The target is a DUF4262 domain-containing protein: MVPEDEIGPGFAYTIGLSHTHGASELAMFGLDVHAMHRMLNRLGAKSAAGTVLTEGQRHSDVADGHQVALRQVDLRWYRTFFGKAIGFYRRPPFPVSQVAWPDVDDRFHWEEQAEEGHRESQPQLWLPPSEHPVGTWTAEL

The starting binder is a nanobody, numbered sequentially along its chain: QLQLVESGGGLVQAGGSMRLSCAASRNIAGFDIGWHRQAPGKQRELVAKISDDGTVYADSVKGRFTISRDNTKNTVYLQMNSLKVEDTAVYYCAALDKREFRFYWGQGTQVTVSS

The predicted pose of the binder on its target:
């Protein structure tokens, strides 16, 4: 379904959903690349079939028995993570949604109650880089 | 599917030690496996987790508890030293299969620390 993927250390994202379907690109972090590919493909197929994917949505048919959450990526992260998509589209902004996955108690990494250690599993790309917590995903920026 | 069975709980005096075991029904290489606990009237909290990237501990147990893994026995251990009354809880083993993105829970084992 997804026309192209780009994979970096610990993340994957789609390229072409905006061009092909007028939809947000999807990015995912912190899991095995095979798991991320499966979930991104499932969401991309929903988008291609006409489901509108927007900020704040939860989807329970993507990660068996758990919800994933969609958060809109701040444009200032694009050069950090999405360089191949920038080259493909030639002009930002093309919309990107981060697909977040929860801890064992269905808490997301931005939630106060999320288990310790889960906060570092994924970045919070809806925050501008200046507001993002210092950690694994920002240590070399 | 993965089944997790906890053992090793019981009654212990404050200042004592106890080791919990979490036996997995199959190979756990590549899983994130951890111990959670739930005291009466409180929310369940992570105690310790072991993954390929290392270990994570709750602040309340750092320096007192040690998590370890024996992949040949498909078992994860929690060594609990210098136990305090506030460590009293049901301790649950939980695992994440990051290749399939699936969570598994054990049924829990009671730890009671008496003064």
């Amino acid at each position: 379904m997804v026309p192209e993927d780009e994979i970096g250390p610990g993340f994957a994202y789609t390229i072409g959903l905006s061009h092909t379907h007028g939809a947000s690109e999807l990015a995912m972090f912190g899991l095995d690349v095979h798991a991320m590919h499966r979930m991104l493909n499932r969401l991309g197929a929903k988008s291609a079939a006409g489901t509108v994917l927007t900020e704040g949505q939860r989807h329970s048919d993507v990660a068996d028995g758990h919800q994933v959450a969609l958060r809109q990526v701040d444009l200032r992260w694009y050069r950090t993570f999405f360089g191949k998509a920038i080259g493909f589209y030639r002009r930002p902004p093309f919309p990107v949604s981060q697909v977040a996955w929860p801890d064992v108690d269905d808490r997301f990494h931005w939630e106060e109650q999320a288990e310790e250690g889960h906060r570092e599993s994924q970045p919070q790309l809806w925050l501008p880089p200046s507001e993002h917590p210092v950690g694994t995903w920002t240590a070399e920026l | 599917q993965l089944q997790l069975v906890e053992s090793g709980g019981g009654l212990v005096q404050a200042g004592g030690s106890m080791r919990l075991s979490c036996a997995a029904s199959r190979n756990i290489a590549g899983f994130d496996i951890g111990w959670h606990r739930q005291a009466p009237g409180k929310q369940r909290e992570l105690v310790a987790k072991i993954s390929d990237d290392g270990t994570v501990y709750a602040d309340s147990v750092k320096g007192r508890f040690t998590i370890s893994r024996d992949n040949t026995k498909n078992t994860v251990y929690l060594q609990m030293n210098s136990l305090k009354v506030e460590d009293t809880a049901v301790y649950y083993c939980a695992a994440l299969d990051k290749r399939e993105f699936r969570f598994y829970w054990g049924q829990g084992t009671q730890v009671t620390v008496s003064s």

All structures and outcomes here are computed predictions, untested by experiment.

## Mutant 1: K49→R

K49, in the binder's CDR2 loop, forms a salt bridge with target E115. Is the K49→R mutant predicted to bind more or less avidly than the starting sequence?

Less avidly, so the start remains the parent sequence. The mutant cannot be placed reliably on the target. Arginine keeps the positive charge, which suggests that charge alone is not enough here.

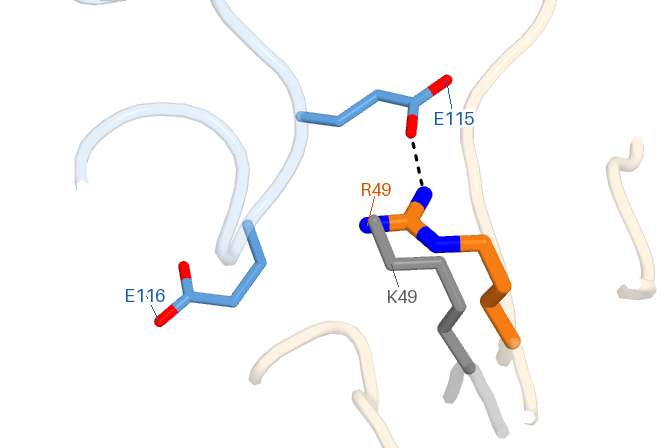
K49→R near target E115 and E116, with the old side chain gray, the new one orange and target residues blue. Here and below, any dashes link polar atoms that lie close in one sampled model; the discussion ignores those that don't recur across predictions.

## Mutant 2: K49→H

K49→H replaces the same partner of target E115 with a shorter, mostly neutral side chain. In what direction, if any, does predicted binding move?

Downward, and the edit is dropped. No clear binding arrangement emerges. Histidine may give up the salt bridge without offering enough in return.

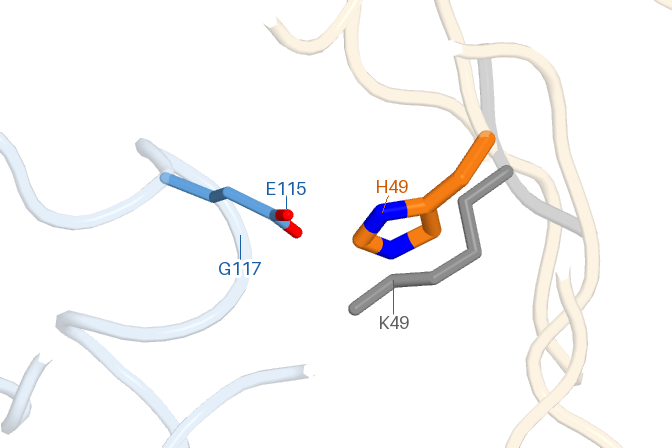
K49→H near target E115 and G117.

## Mutant 3: V56→Y

Binder V56, also in CDR2, rests against target G117. Does V56→Y improve predicted binding?

No, it is roughly neutral, and valine stays. Tyrosine reaches target E116 as well as G117, the backbones of binder K98 and target D32 form a hydrogen bond, and binder D59 is no longer near the like-charged target E116. However, binder H36 loses target V104, and binder K49 loses its salt bridge. The gains and losses plausibly cancel.

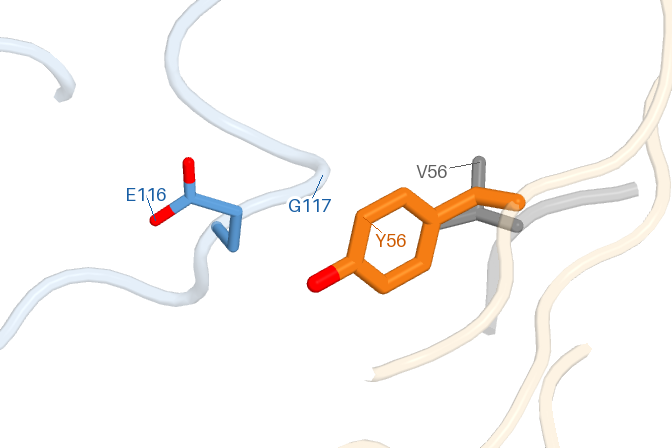
V56→Y near target E116 and G117.

## Mutant 4: F101→V

F101, in the binder's CDR3 loop, nestles among target L31, M39, A63, W101 and P102. How does F101→V fare against the parent sequence?

It fares far worse in the prediction, with no dependable placement on the target. Valine is hydrophobic too, but probably much too small to fill this nonpolar pocket.

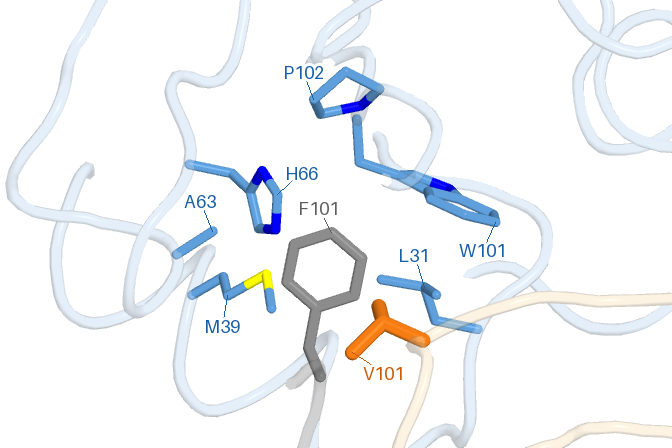
F101→V among target L31, M39, A63, H66, W101 and P102.

## Mutant 5: F103→R

Binder F103, further along CDR3, lies against target H66, D103 and V104. Would you expect F103→R to bind more or less tightly?

Far less tightly, according to the prediction, which leaves the complex uncertain. Although target D103 offers an opposite charge, a flexible, charged chain seems a poor substitute for a flat ring against the target's histidine and valine.

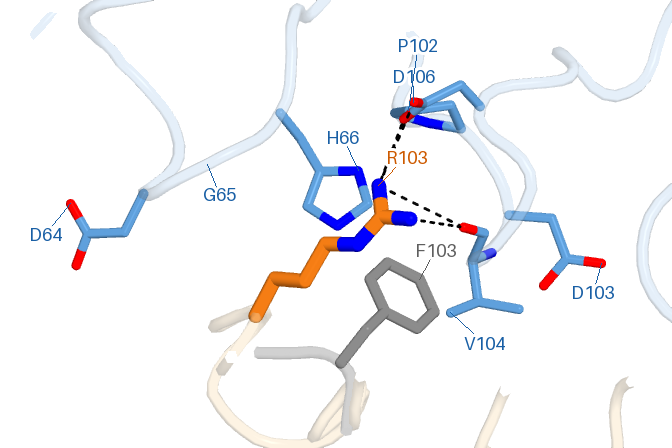
F103→R near target H66, P102, D103 and V104.

## Mutant 6: L96→W

Binder L96, in CDR3, only grazes target W101. Which way, if at all, does L96→W shift modelled binding?

Downward, so leucine stays. The mutant has no well-defined position on the target. One possible reason is that tryptophan's rigid double ring needs more room than this site offers.

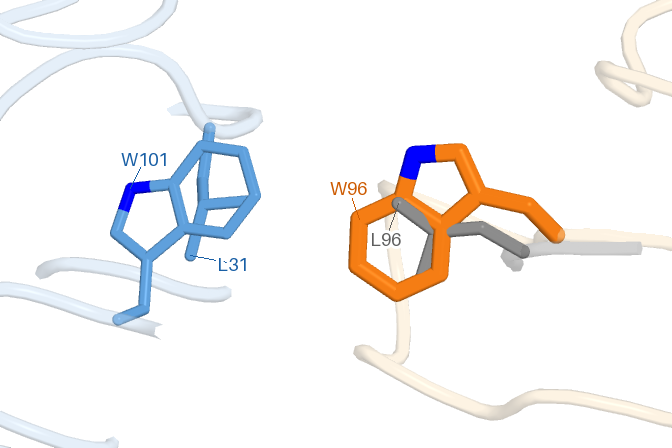
L96→W near target L31 and W101.

## Mutant 7: F103→Y

F103→Y adds a hydroxyl to the binder ring that meets target H66, D103 and V104. Does it strengthen predicted binding?

Yes, and this mutant becomes the parent sequence. Tyrosine keeps those contacts and hydrogen-bonds to the backbone of target P102. Elsewhere, binder K98 gains a backbone-to-backbone bond with target D32, and binder D59 no longer sits close to target E116. The likely benefit is a polar anchor added without sacrificing the ring's packing.

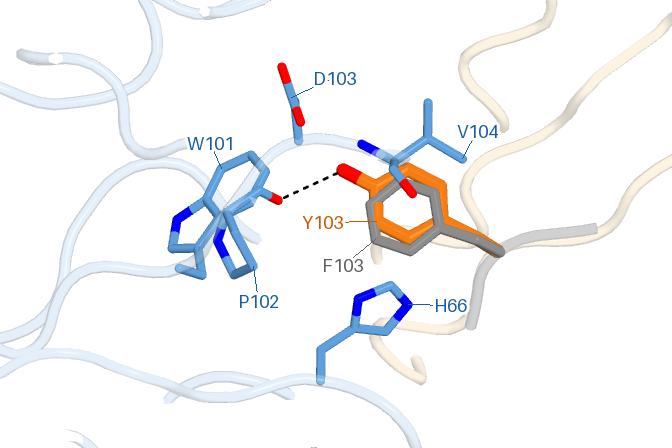
F103→Y near target H66, P102, D103 and V104.

## Mutant 8: K49→E

K49→E reverses the charge of the binder lysine that pairs with target E115. How does this mutant compare with the parent sequence?

It is predicted to fare far worse, and no trustworthy complex emerges. The edit probably turns attraction into repulsion beside the acidic target residues E115 and E116.

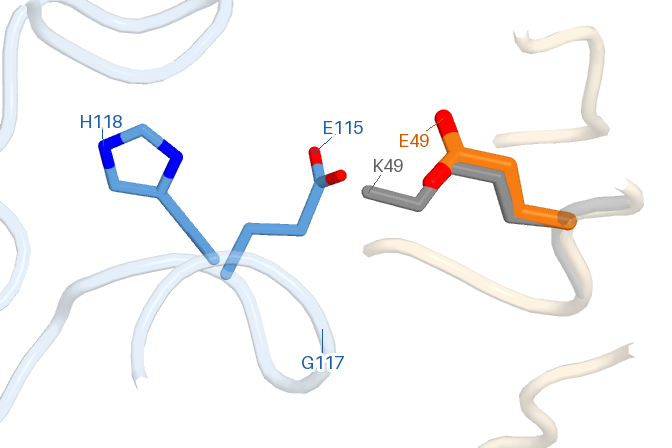
K49→E, laid onto the parent sequence's pose, near target E115, G117 and H118.

## Mutant 9: L96→V

In the current parent sequence, binder L96 sits against target W101. Is L96→V expected to bind more or less avidly?

Less avidly, and the edit is set aside. Valine merely brushes target V104. Binder R44 and W105 gain contacts with target R107 and D105, respectively, while binder V56 and F101 lose target G117 and P102. The shorter side chain apparently cannot reach the target's tryptophan.

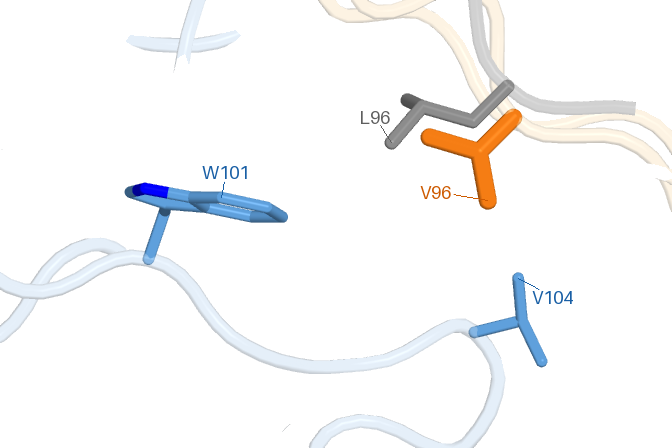
L96→V near target W101 and V104.

## Mutant 10: E100→R

Binder E100, in CDR3, makes a backbone hydrogen bond with target R38. In what direction does E100→R move computed binding?

Downward, so glutamate stays. The new arginine makes only glancing contact with target A35 and R38. Placing a positive charge beside the target's own arginine likely disfavors a close approach.

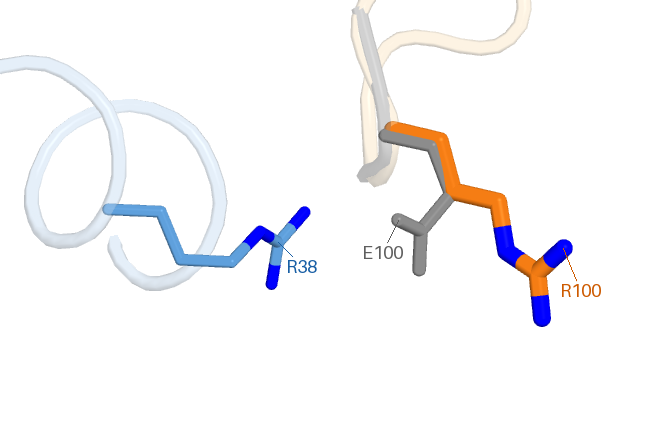
E100→R near target R38.

## Mutant 11: D53→L

Binder D53, in CDR2, has no consistent contact with the target. Does D53→L help predicted binding?

Yes, and it joins F103→Y in the parent sequence. Leucine lightly touches target E120 and T136, too little to explain the gain. Removing a negative charge near an acidic stretch of the target may be part of the reason.

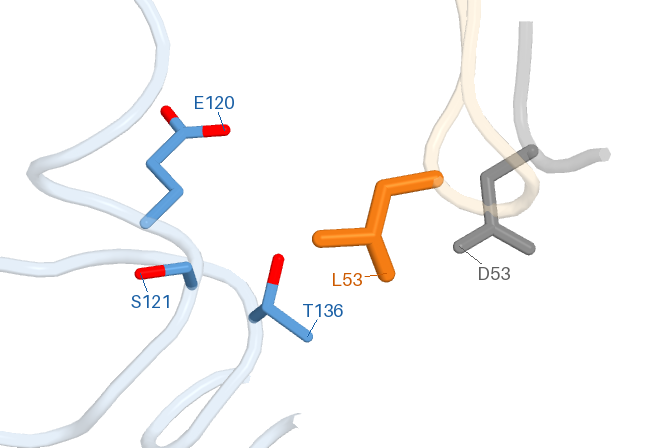
D53→L near target E120, S121 and T136.

## Mutant 12: Y103→W

Binder Y103 now lies against target H66, D103 and V104 and hydrogen-bonds to the backbone of target P102 and V104. How does Y103→W fare?

It fares worse in the prediction, and tyrosine is retained. Tryptophan preserves the packing but makes neither hydrogen bond, which suggests that a well-placed hydroxyl is worth more here than a larger ring.

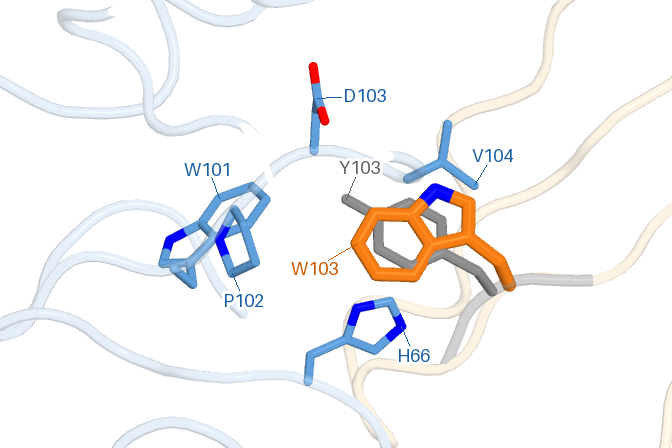
Y103→W near target H66, P102, D103 and V104.

## Mutant 13: F101→L

Binder F101 is now surrounded by target L31, M39, A63, H66 and W101. Is F101→L predicted to hold the target more or less tightly?

Less tightly, so phenylalanine stays. Leucine keeps all those neighbors except target H66. Binder H36 and A94 gain contact with target V104, and binder R44 with target R107, but binder V56 loses target G117 and binder E100 loses its backbone bond with target R38. A broad aromatic ring probably fills the pocket more completely.

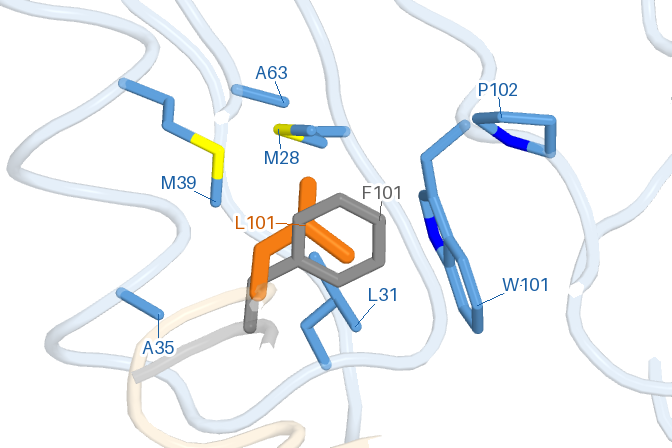
F101→L among target L31, M39, A63 and W101.

## Mutant 14: I33→V/K49→Y

Binder I33, in CDR1, makes no lasting target contact, while binder K49 still pairs with target E115. Which way does I33→V/K49→Y move predicted binding?

Upward, and both edits enter the parent sequence. Binder V33 still has no regular contact, and Y49 trades the salt bridge for packing against target G117. Binder H36 and L53 also settle against target E115 and E120, respectively. Glycine's lack of a side chain may let the ring lie close, but neither edit is tested alone, so the credit cannot be assigned.

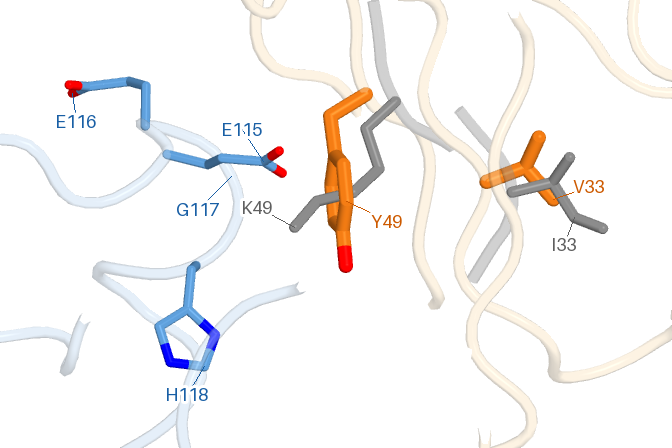
I33→V/K49→Y with target E115, E116, G117 and H118.

## Mutant 15: E100→D

Binder E100 now holds target R38 through both a salt bridge and a backbone hydrogen bond. Does E100→D, which shortens the side chain by one carbon, improve modelled binding?

No, it makes it far worse. Aspartate keeps the salt bridge, but the backbone bond disappears and the binder shifts. Neighboring binder R99 loses its salt bridge with target D32 and its contact with target H34. The shorter acid may pull the loop out of place to reach its partner.

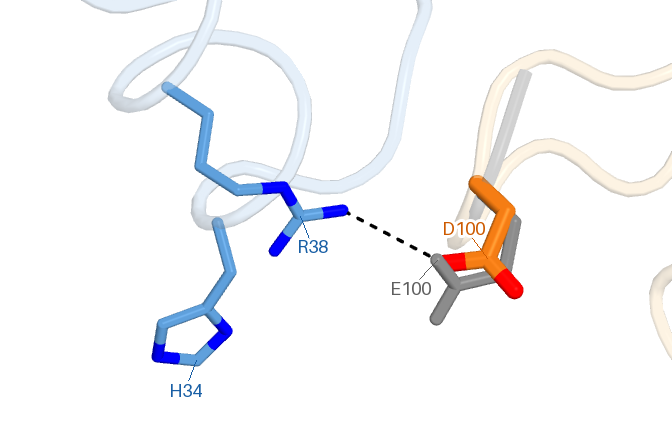
E100→D near target H34 and R38.

## Mutant 16: L96→I

L96→I keeps the size of the binder side chain touching target W101 but moves its branch point. How does this mutant fare against the parent sequence?

Its predicted binding is far worse. Isoleucine touches target W101 and V104, and binder A94 and Y103 gain packing with target V104 and P102, respectively. Yet binder R99 loses target H34, binder F101 loses target H66, and binder E100 loses its salt bridge. Branching next to the backbone may distort CDR3.

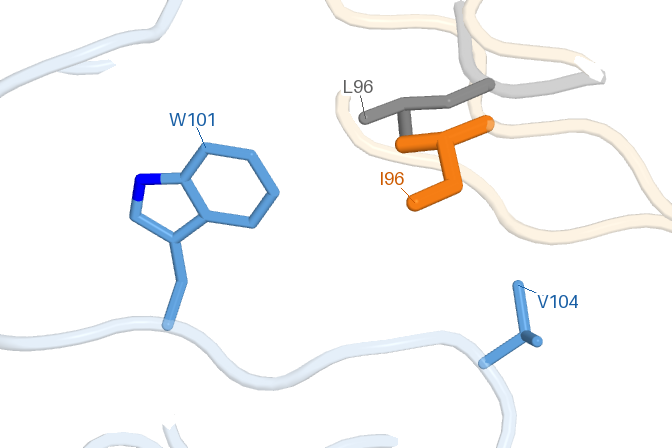
L96→I near target W101 and V104.

## Mutant 17: Y103→M

Binder Y103 rests on target H66, D103 and V104 and bonds to the backbone of target P102. Would Y103→M bind more or less avidly?

Far less avidly, by prediction, and the parent sequence is unchanged. No convincing bound arrangement appears. Methionine lacks both the ring and the hydroxyl, so general hydrophobicity seems insufficient here.

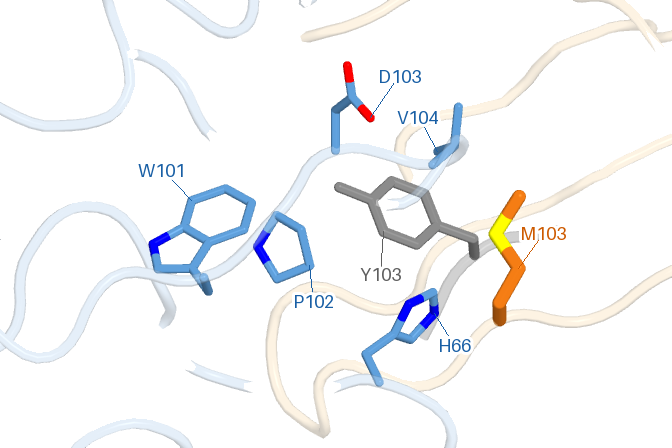
Y103→M near target H66, P102, D103 and V104.

## What the predictions favor

The best design is mutant 14, which carries I33→V/K49→Y/D53→L/F103→Y and is predicted to bind far better than the start.

Its sequence is: QLQLVESGGGLVQAGGSMRLSCAASRNIAGFDVGWHRQAPGKQRELVAYISDLGTVYADSVKGRFTISRDNTKNTVYLQMNSLKVEDTAVYYCAALDKREFRYYWGQGTQVTVSS

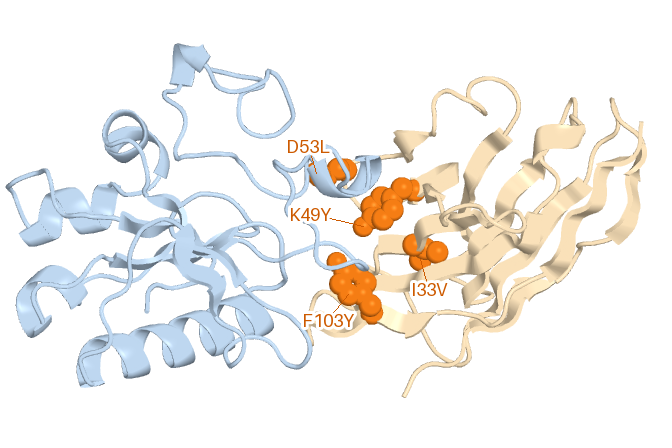
The whole complex, with the target pale blue, the binder pale orange and side chains that differ from the start as orange spheres.

CDR3 carries much of the modelled interface. The predictions favor phenylalanine at binder position 101, in the pocket formed by target L31, M39, A63, H66 and W101, and tyrosine at 103, where ring packing combines with a hydrogen bond to the target backbone. They prefer leucine at binder position 96 against target W101, and glutamate at 100 opposite target R38. Binder K98 and R99 add contacts around target D32.

In CDR2, the predictions favor leucine over aspartate at 53 and, together with V33, tyrosine at 49, while 56 accepts valine or tyrosine. These uncharged side chains lie along target E116, G117 and E120. The binder's framework also takes part, though no edit tests it: H36 and L46 meet target E115, R44 pairs with target D105, and W105 touches target V104.

The predictions disfavor charges at binder positions 49 and 100 that match the nearby target charge, and the loss of an aromatic ring at 101 or 103. They also warn against assuming that similar residues are interchangeable, since a shorter acid at 100 or a shifted branch at 96 is enough to weaken predicted binding greatly.